Mutating a minibinder against a DUF2059 domain-containing protein

The target is a DUF2059 domain-containing protein from the Telluria group.

Target sequence: MKKTAFAAAVFAFAAAAHAAPAAPASEASIRELMETTGARANMATSLQNLAKALPQILRMRAEAVVRNNPKFNDEQRKAEMANVERRMPVISAALQKDLNDPKLVDELYNQVVPLYARHFTQEDVKALTAFYRSPTGKKSLEVMPMLMGESAQAAQKLVQERAKRVVEQTK

Starting binder: MEEFFDILGPSPEDREKLKKALKVLDEYLEDNGMPPFTESNGNPPAQIVILSIIMVILRLTDKIV

Predicted structure:
Amino acid sequence: MKKTAFAAAVFAFAAAAHAAPAAPASEASIRELMETTGARANMATSLQNLAKALPQILRMRAEAVVRNNPKFNDEQRKAEMANVERRMPVISAALQKDLNDPKLVDELYNQVVPLYARHFTQEDVKALTAFYRSPTGKKSLEVMPMLMGESAQAAQKLVQERAKRVVEQTK
Amino acid sequence: MEEFFDILGPSPEDREKLKKALKVLDEYLEDNGMPPFTESNGNPPAQIVILSIIMVILRLTDKIV
């Protein structure tokens, strides 16, 4: 599984090595870590932004499906577009309600907690939380997203330049 | 973003559908003064989850239209 952008998140979590058998991290301590890093707030914000854009996304897709269906004649296509106009607002509102439900973030993180406990001890999670509360840890949270984006763009530009050479070699 | 597509493993057709949906999302965010989703690198697990949700929604839309 290729994980270049995922590796940045894994880098932040995988830095702690497991040295000894110890109590698995408690649910409360894992949730505290997620609050400290802003991961929970970032998930909630991303879901809210998706919910806001959802009507446009659904309309774009539904129109493409109707427009590209070879089984529709012109009359059927017009009728299905009218159906889309009627149905999509109702479907969008129902999906938006689910995406905006704060319980959704809780449910997603209930699935994440056991994954943390498989890989991190109570001591590990406490150390990560302490790190992210330190001045250096706070700086890391603020800077690392920008640094990762800058690094990805630099790598992409380098790879694009090398790919041009390969294409030229195969002409 | 291409790394997230590799992790999710969508078909070429689903990948194109997803790219179009992400363009709509990014245009919405930019119109509202927010960084585009595709340029936000601060929370890769959230990005993977959001992409997965979009894929499910697009497949649902295909079935109900």
């Amino acid at each position: 599984m290729k994980k270049t952008a995922f590796a940045a998140a894994v880098f932040a979590f995988a830095a702690a090595a497991h040295a000894a058998p110890a109590a698995p991290a408690s649910e409360a301590s894992i949730r505290e870590l997620m609050e400290t890093t802003g991961a929970r707030a970032n998930m909630a914000t991303s879901l809210q932004n998706l919910a806001k854009a959802l009507p446009q996304i659904l309309r774009m897709r539904a129109e493409a499906v109707v427009r590209n269906n070879p089984k529709f004649n012109d009359e059927q296509r017009k009728a299905e577009m009218a159906n889309v106009e009627r149905r999509m607002p109702v479907i969008s509102a129902a999906l938006q309600k689910d995406l905006n439900d704060p319980k959704l973030v809780d449910e997603l993180y209930n699935q994440v907690v056991p994954l943390y406990a498989r890989h991190f001890t109570q001591e590990d999670v406490k150390a990560l939380t302490a790190f992210y509360r330190s001045p250096t840890g706070k700086k890391s949270l603020e800077v690392m997203p920008m640094l990762m984006g800058e690094s990805a763009q630099a790598a992409q530009k380098l790879v694009q330049e090398r790919a041009k050479r390969v294409v030229e070699q195969t002409k | 973003m291409e790394e997230f597509f590799d992790i999710l493993g969508p078909s070429p057709e689903d990948r194109e559908k997803l790219k179009k949906a992400l363009k709509v999302l990014d245009e919405y965010l930019e119109d509202n003064g927010m960084p585009p989703f595709t340029e936000s690198n601060g929370n890769p697990p959230a990005q993977i989850v959001i992409l997965s949700i979009i894929m499910v929604i697009l497949r649902l839309t295909d079935k109900i239209v």

Every structure and outcome here comes from computational prediction, and none has been measured.

The first variant is I7K+L22V+G42Q. In the starting binder, our initial parent, Ile7 and Leu22 make no steady target contact, and loop residue Gly42 grazes target Pro145. Predicted binding is unchanged, so the parent stays. Gln42 rests against that proline, but binder Ala46 loses its contact with target Met43, and the two effects may cancel.

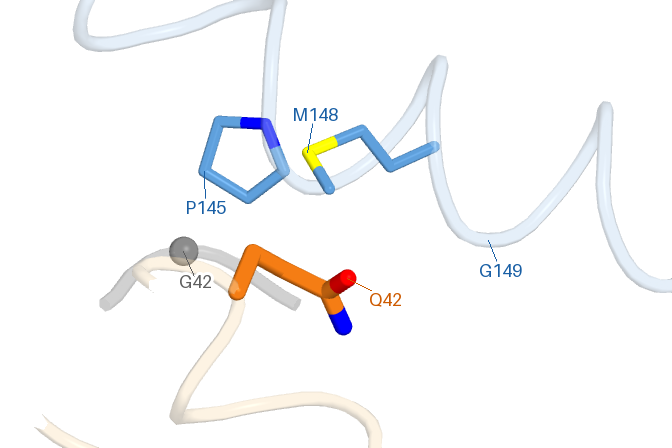
G42Q near target Pro145 and Met148, with the old residue gray, the new one orange and target residues blue. Dashes in these pictures mark polar contacts in a single prediction; the text counts only contacts that most of the models share.

A46I+V49I+L60M alters helix 3, where Ala46 touches target Met43, Val49 touches target Met43 and Leu108, and Leu60 has no steady partner. It scores above the parent and replaces it. Ile46 spans target Ala39, Asn42 and Met43, Ile49 keeps the valine's partners, and Met60 just reaches target Ile91 and Leu95. Covering more nonpolar surface probably helps, though no single mutation can be credited.

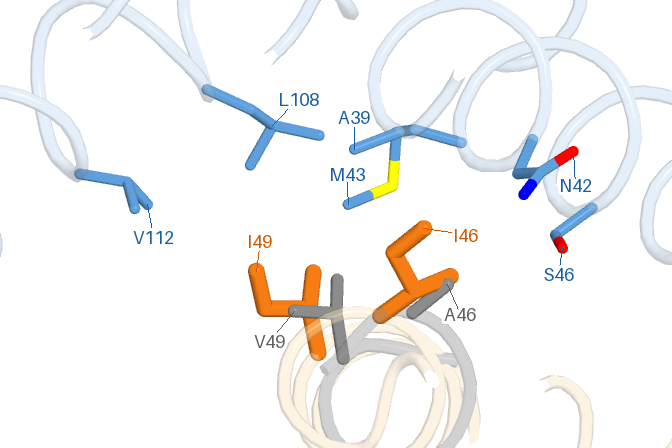
A46I and V49I with target Ala39, Asn42, Met43 and Leu108.

In K20E+E39S+N43Q, Lys20 starts against target Met60, Glu39 has no steady contact, and Asn43 brushes target Ala39. The variant scores level with the parent and is set aside. Glu20 still meets the methionine, suggesting that charge matters little there. Ser39 skims target Pro145 and Gln43 sits more fully on target Ala39, without net benefit.

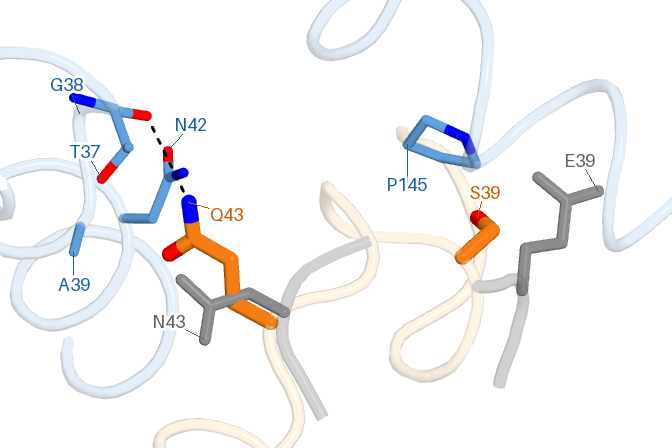
N43Q and E39S with target Ala39, Asn42 and Pro145.

L29T+N43V+L58I changes Asn43 along with two leucines: Leu29 of helix 2, lying on target Asn49, and Leu58 of helix 3, lying on target Arg61. Predicted binding is reduced. Thr29 hardly reaches its partner, Val43 grazes target Ala39 and Tyr116, and Ile58 stays on the arginine. The shorter side chain at 29 is a plausible cause, even though binder Ala21 and Leu25 gain contacts.

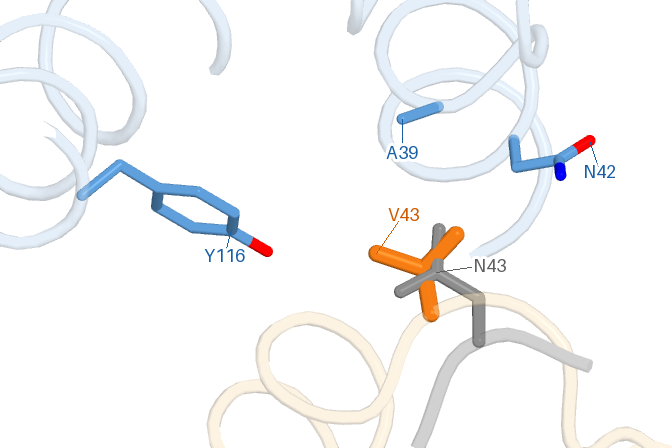
N43V with target Ala39, Asn42 and Tyr116.

L29S+S40N+D62N replaces Leu29, the noncontacting loop residue Ser40, and Asp62, which forms a salt bridge from helix 3 to target Arg61. It scores far below the parent. Ser29 has only a faint contact with target Asn49, and Asn62 offers the arginine a hydrogen bond in place of a charge pair. Either loss could account for the drop.

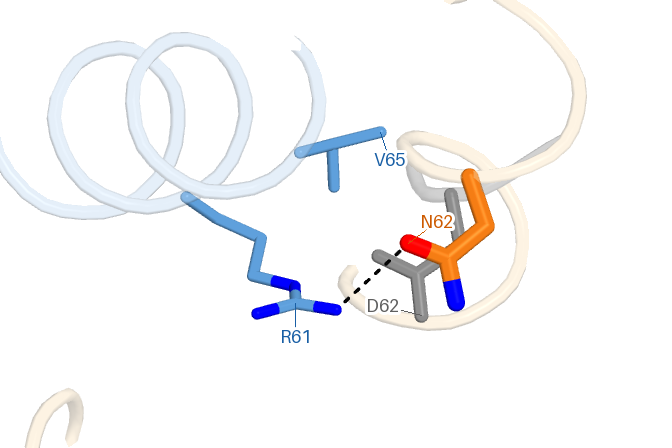
D62N with target Arg61 and Val65.

Next is V24N+T61W+D62N. Val24 in helix 2 nestles among target Gln56, Ile57 and Met60, while Thr61 meets target Arg61 and Ala62 beside the binder's Asp62 salt bridge. The combination is predicted to weaken binding severely, and the binder cannot be placed reliably. A polar group on a largely nonpolar patch, a crowded tryptophan and the missing charge are all possible reasons.

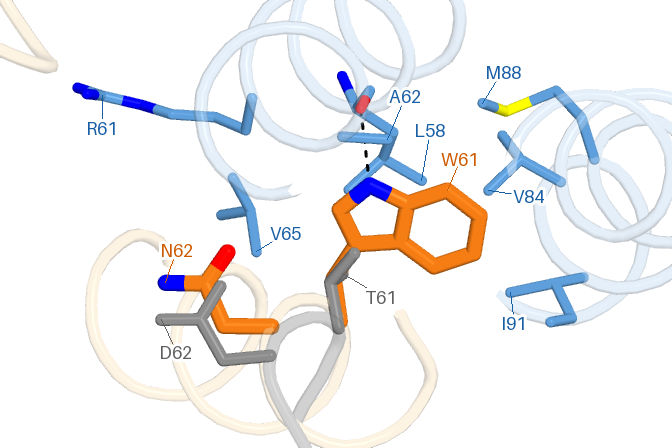
T61W and D62N with target Leu58, Arg61, Ala62 and Val65.

I50V+L58H+D62F changes Ile50, which lies against target Ser46 and Leu47, and two partners of target Arg61, the binder's Leu58 and Asp62. Predicted binding is greatly reduced. The pose is too uncertain to read contacts from, but phenylalanine cannot form a salt bridge, and valine may underfill the isoleucine's site.

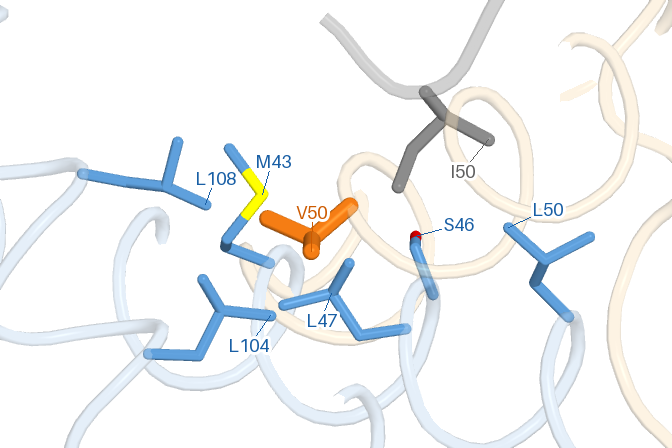
I50V, with the variant laid onto the parent's pose, near target Ser46, Leu47 and Leu50.

With Y28F+I50S+I53V, Ile50 changes alongside Tyr28, which covers target Lys52 and Ala53, and Ile53, which lightly touches target Leu47, Leu50 and Leu99. This variant scores far below the parent. Phe28 keeps the tyrosine's partners and adds target Gln56, and Val53 settles on target Leu50, but Ser50 only skims target Met43 and Ser46. Losing hydrophobic bulk at binder position 50 seems the likeliest cause.

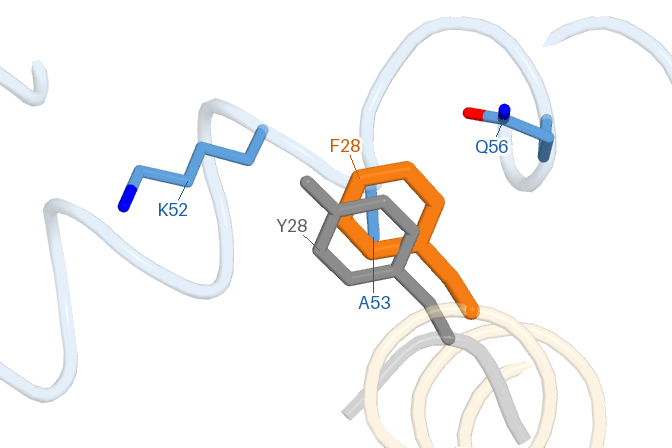
Y28F with target Lys52, Ala53 and Gln56.

N41A+I46W+I54A+I64V involves Asn41, which grazes target Pro145, and three isoleucines of helix 3. Ile46 covers target Ala39, Asn42 and Met43, Ile54 meets target Leu50, and Ile64 makes a backbone hydrogen bond with target Arg87. The mutations are predicted to diminish binding sharply, and no dependable pose emerges. Tryptophan may be too large at 46, or alanine too small at 54.

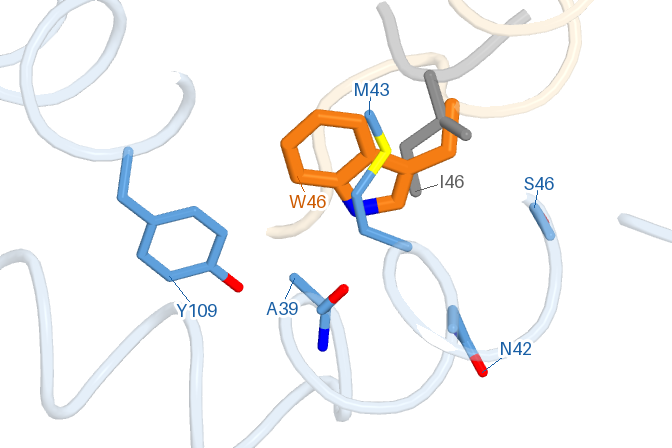
I46W with target Ala39, Asn42, Met43 and Tyr109.

E39S+P45I+I46V+T61V changes Ile46 together with Glu39 and Pro45, neither in steady contact, and Thr61, which sits on target Arg61 and Ala62. Predicted binding is improved, and this becomes the parent. Val46 retains target Asn42 and Met43, Val61 keeps the threonine's partners, Ser39 brushes target Pro145, and Ile45 edges up to target Val112 and Tyr116. Added nonpolar surface at 45 and 61 may explain the gain, but neither is tested alone.

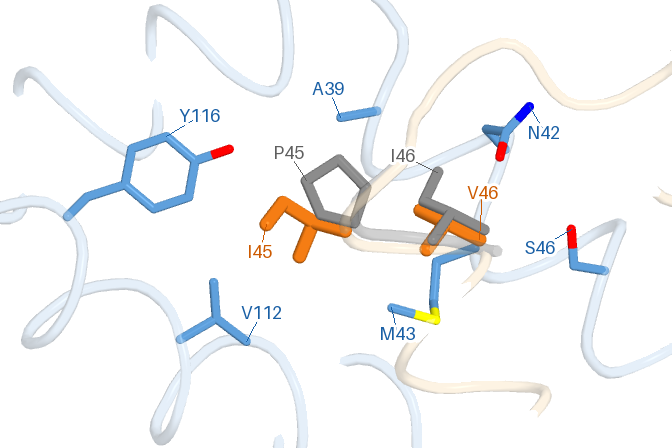
I46V and P45I with target Asn42, Met43, Val112 and Tyr116.

In I7K+M34P+S39T, Ile7 has no steady partner, while loop residues Met34 and Ser39 just touch target Asn49 and Pro145, respectively. The variant scores far below the parent and has no trustworthy pose. Such light contacts do not explain this. Since I7K was tolerated earlier, a loop distorted by proline is a reasonable guess.

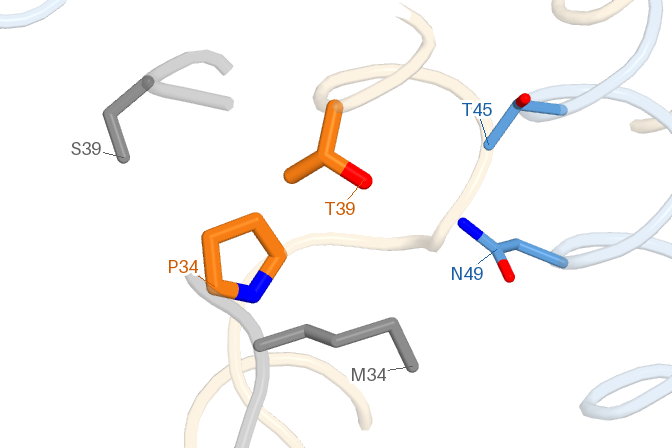
S39T and M34P, with the variant laid onto the parent's pose, near target Thr45 and Asn49.

L25M+Y28A+I49V replaces Leu25, loosely touching target Asn49, Leu50, Ala53 and Ile57; Tyr28, over target Lys52 and Ala53; and Ile49, against target Met43 and Leu108. Predicted binding is unchanged, and the parent is kept. Ala28 holds only the target alanine, Met25 fits more closely against target Asn49, Leu50 and Ala53, and Val49 keeps both partners. Either the ring is dispensable or the methionine compensates.

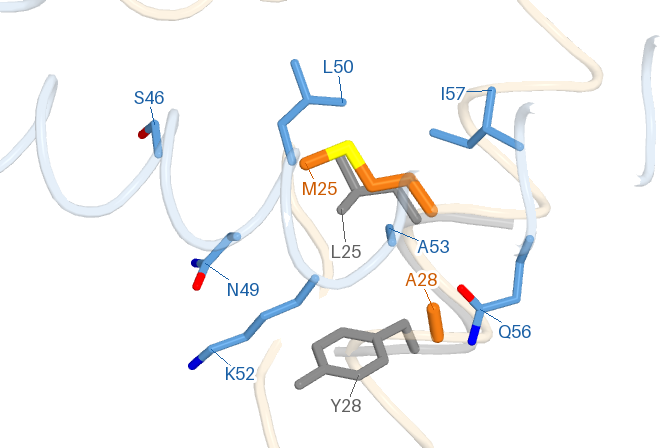
L25M and Y28A with target Asn49, Leu50, Lys52 and Ala53.

I7K+V24I+V46A+M60L changes the noncontacting Ile7, Val24 on target Gln56, Ile57 and Met60, Val46 on target Asn42 and Met43, and binder Met60 at the edge of target Ile91 and Leu95. It scores about the same as the parent and is not retained. Ile24 fills the same patch, Ala46 makes lighter contact, and Leu60 has no steady partner. New contacts along helix 2 may offset these losses.

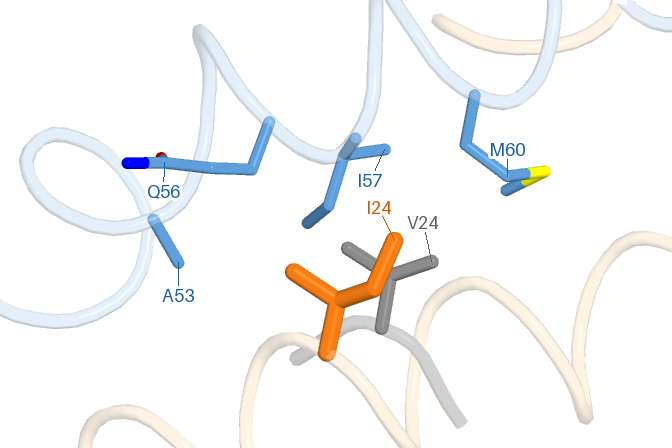
V24I with target Gln56, Ile57 and Met60.

L29D+V46T+L58F substitutes Leu29 on target Asn49, Val46 on target Asn42 and Met43, and Leu58 on target Arg61. It is predicted to weaken binding greatly. Asp29 and Thr46 form hydrogen bonds to target Asn49 and Asn42, respectively, and Phe58 spans target Ile57 and Arg61. The new bonds may not repay the cost of stripping water from polar groups, especially the aspartate.

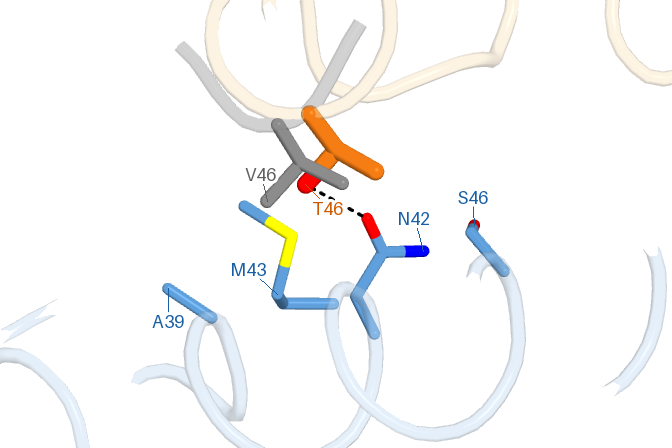
V46T with target Ala39, Asn42 and Met43.

In K17M+M34W+I64F, Lys17 lies against the similarly charged target Arg61, Met34 grazes target Asn49, and Ile64 has its backbone hydrogen bond to target Arg87. The variant scores below the parent. Met17 keeps its contact without the charge repulsion, Trp34 brushes target Lys52, and Phe64 preserves the hydrogen bond while leaning on target Arg87. These contacts leave the loss unexplained.

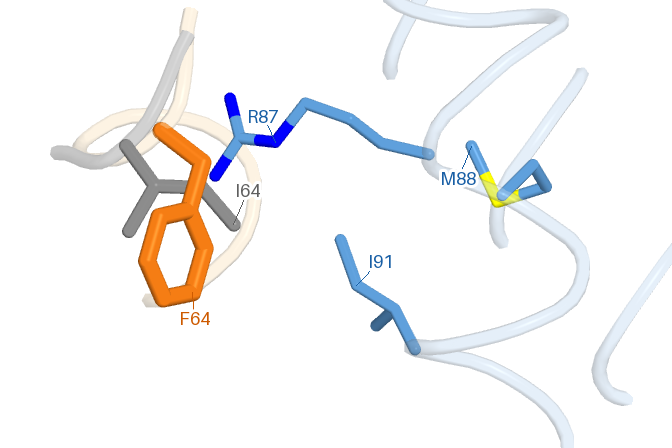
I64F with target Arg87, Met88 and Ile91.

K20E+M34T+I49V+I57R alters Lys20 on target Met60, Met34 near target Asn49, Ile49 on target Met43 and Leu108, and binder Ile57 on target Leu54. Predicted binding holds steady, so the parent remains. The first three positions keep their partners, while Arg57 lies along target Leu95 and forms a salt bridge with target Asp98. That pairing may make up for the isoleucine's lost contact.

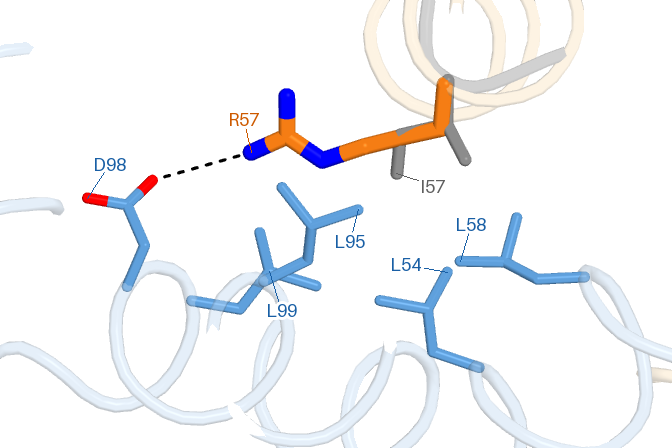
I57R with target Leu54, Leu95 and Asp98.

E3Q+P36K+N43Q changes Glu3 and Pro36, neither in steady contact in this parent, and Asn43, which lightly touches target Ala39 and Asn42. It is predicted to boost binding and becomes the parent. Gln3 and Lys36 remain unengaged, whereas Gln43 rests on both target residues and makes a backbone hydrogen bond with Asn42. This may secure the loop, but N43Q brought no gain in an earlier combination, so its surroundings or the other mutations probably matter.

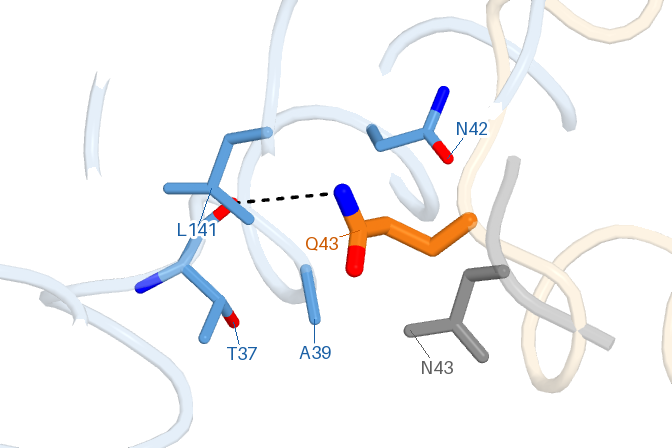
N43Q with target Thr37, Ala39, Asn42 and Leu141.

A21I+Y28L+L29A lies within helix 2, where Ala21 skims target Ile57 and Met60, Tyr28 covers target Lys52, Ala53 and Gln56, and Leu29 meets target Asn49. Predicted binding is sharply reduced. Ile21 engages target Ile57 and Leu28 keeps target Lys52 and Ala53, but Ala29 scarcely reaches its partner. Binder Lys20 and Val24 both lose target Met60, and Val24 also loses target Ile57. Extra bulk at 21 and too little at 29 may shift the helix.

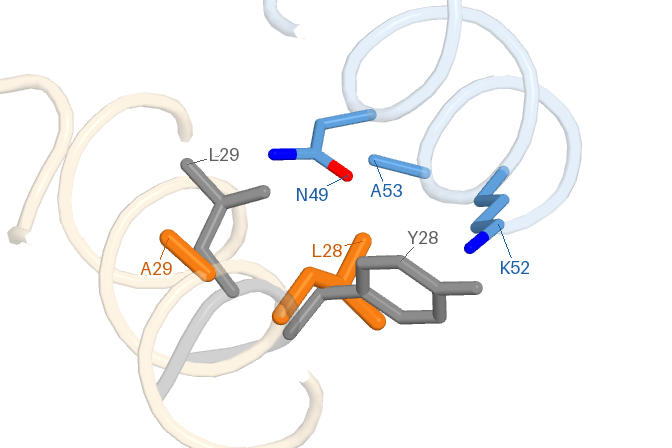
Y28L and L29A, with the parent laid onto the variant's pose, near target Asn49, Lys52 and Ala53.

L29E+S40H+I49V replaces Leu29 on target Asn49, Ser40 at the edge of target Pro145, and Ile49 on target Met43 and Leu108. It scores far below the parent. Glu29 lies against target Asn49 and hydrogen bonds to it, and His40 does likewise with target Asn42, which loses its backbone hydrogen bond with binder Gln43. Val49 keeps its partners and was tolerated before, so the charge at 29 or the altered loop is the likelier cause.

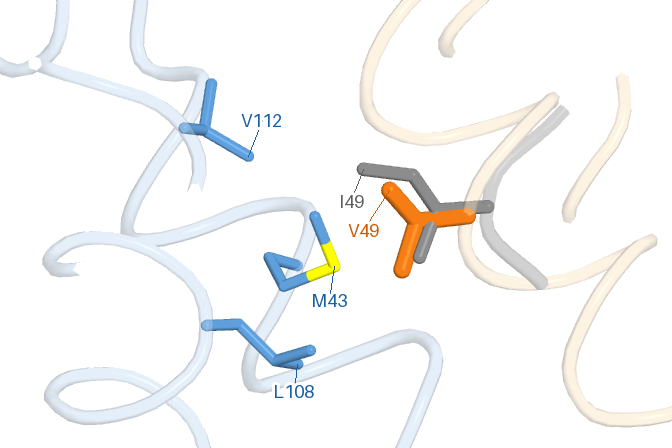
I49V with target Met43, Leu108 and Val112.

The best design is the parent established by E3Q+P36K+N43Q. It scores far above the start, has a confidently predicted interface, and carries E3Q+P36K+E39S+N43Q+P45I+A46V+V49I+L60M+T61V in all.

Final binder: MEQFFDILGPSPEDREKLKKALKVLDEYLEDNGMPKFTSSNGQPIVQIIILSIIMVILRMVDKIV

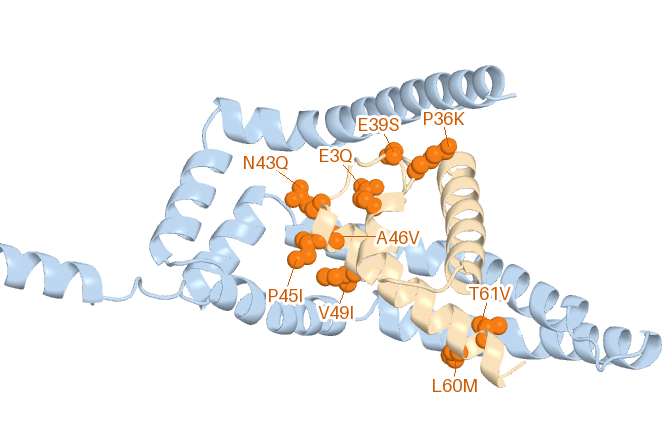
The final complex, with the target pale blue, the binder pale orange and side chains that differ from the start as orange spheres.

For this target, the predictions favor a largely aliphatic face on binder helices 2 and 3. On helix 3, that means valine or isoleucine at 46 and 49 around target Met43, Ile50 against target Ser46 and Leu47, and Ile54 against target Leu50. Binder Leu58 and Val61 flank target Arg61, with Asp62 supplying the opposite charge, and Ile64 meets target Arg87 and Ile91. On helix 2, they favor valine or isoleucine at 24, against target Gln56, Ile57 and Met60, and leucine at 29, even though its partner, target Asn49, is polar. In the loop, glutamine at 43 can extend the interface over target Ala39 and Asn42. Binder positions 20, 28 and 57 accept quite different side chains in some combinations.

The predictions disfavor small, polar or acidic residues at binder position 29, a smaller residue at 50, replacing Leu58, and removing the charge at 62. Tryptophan at 46 or 61 and proline at 34 also appear only in variants with large losses. Each of these comes with other mutations, so the blame is inferred, but the pattern favors keeping snug nonpolar contacts and the salt bridge to target Arg61 over trading them for new side-chain hydrogen bonds.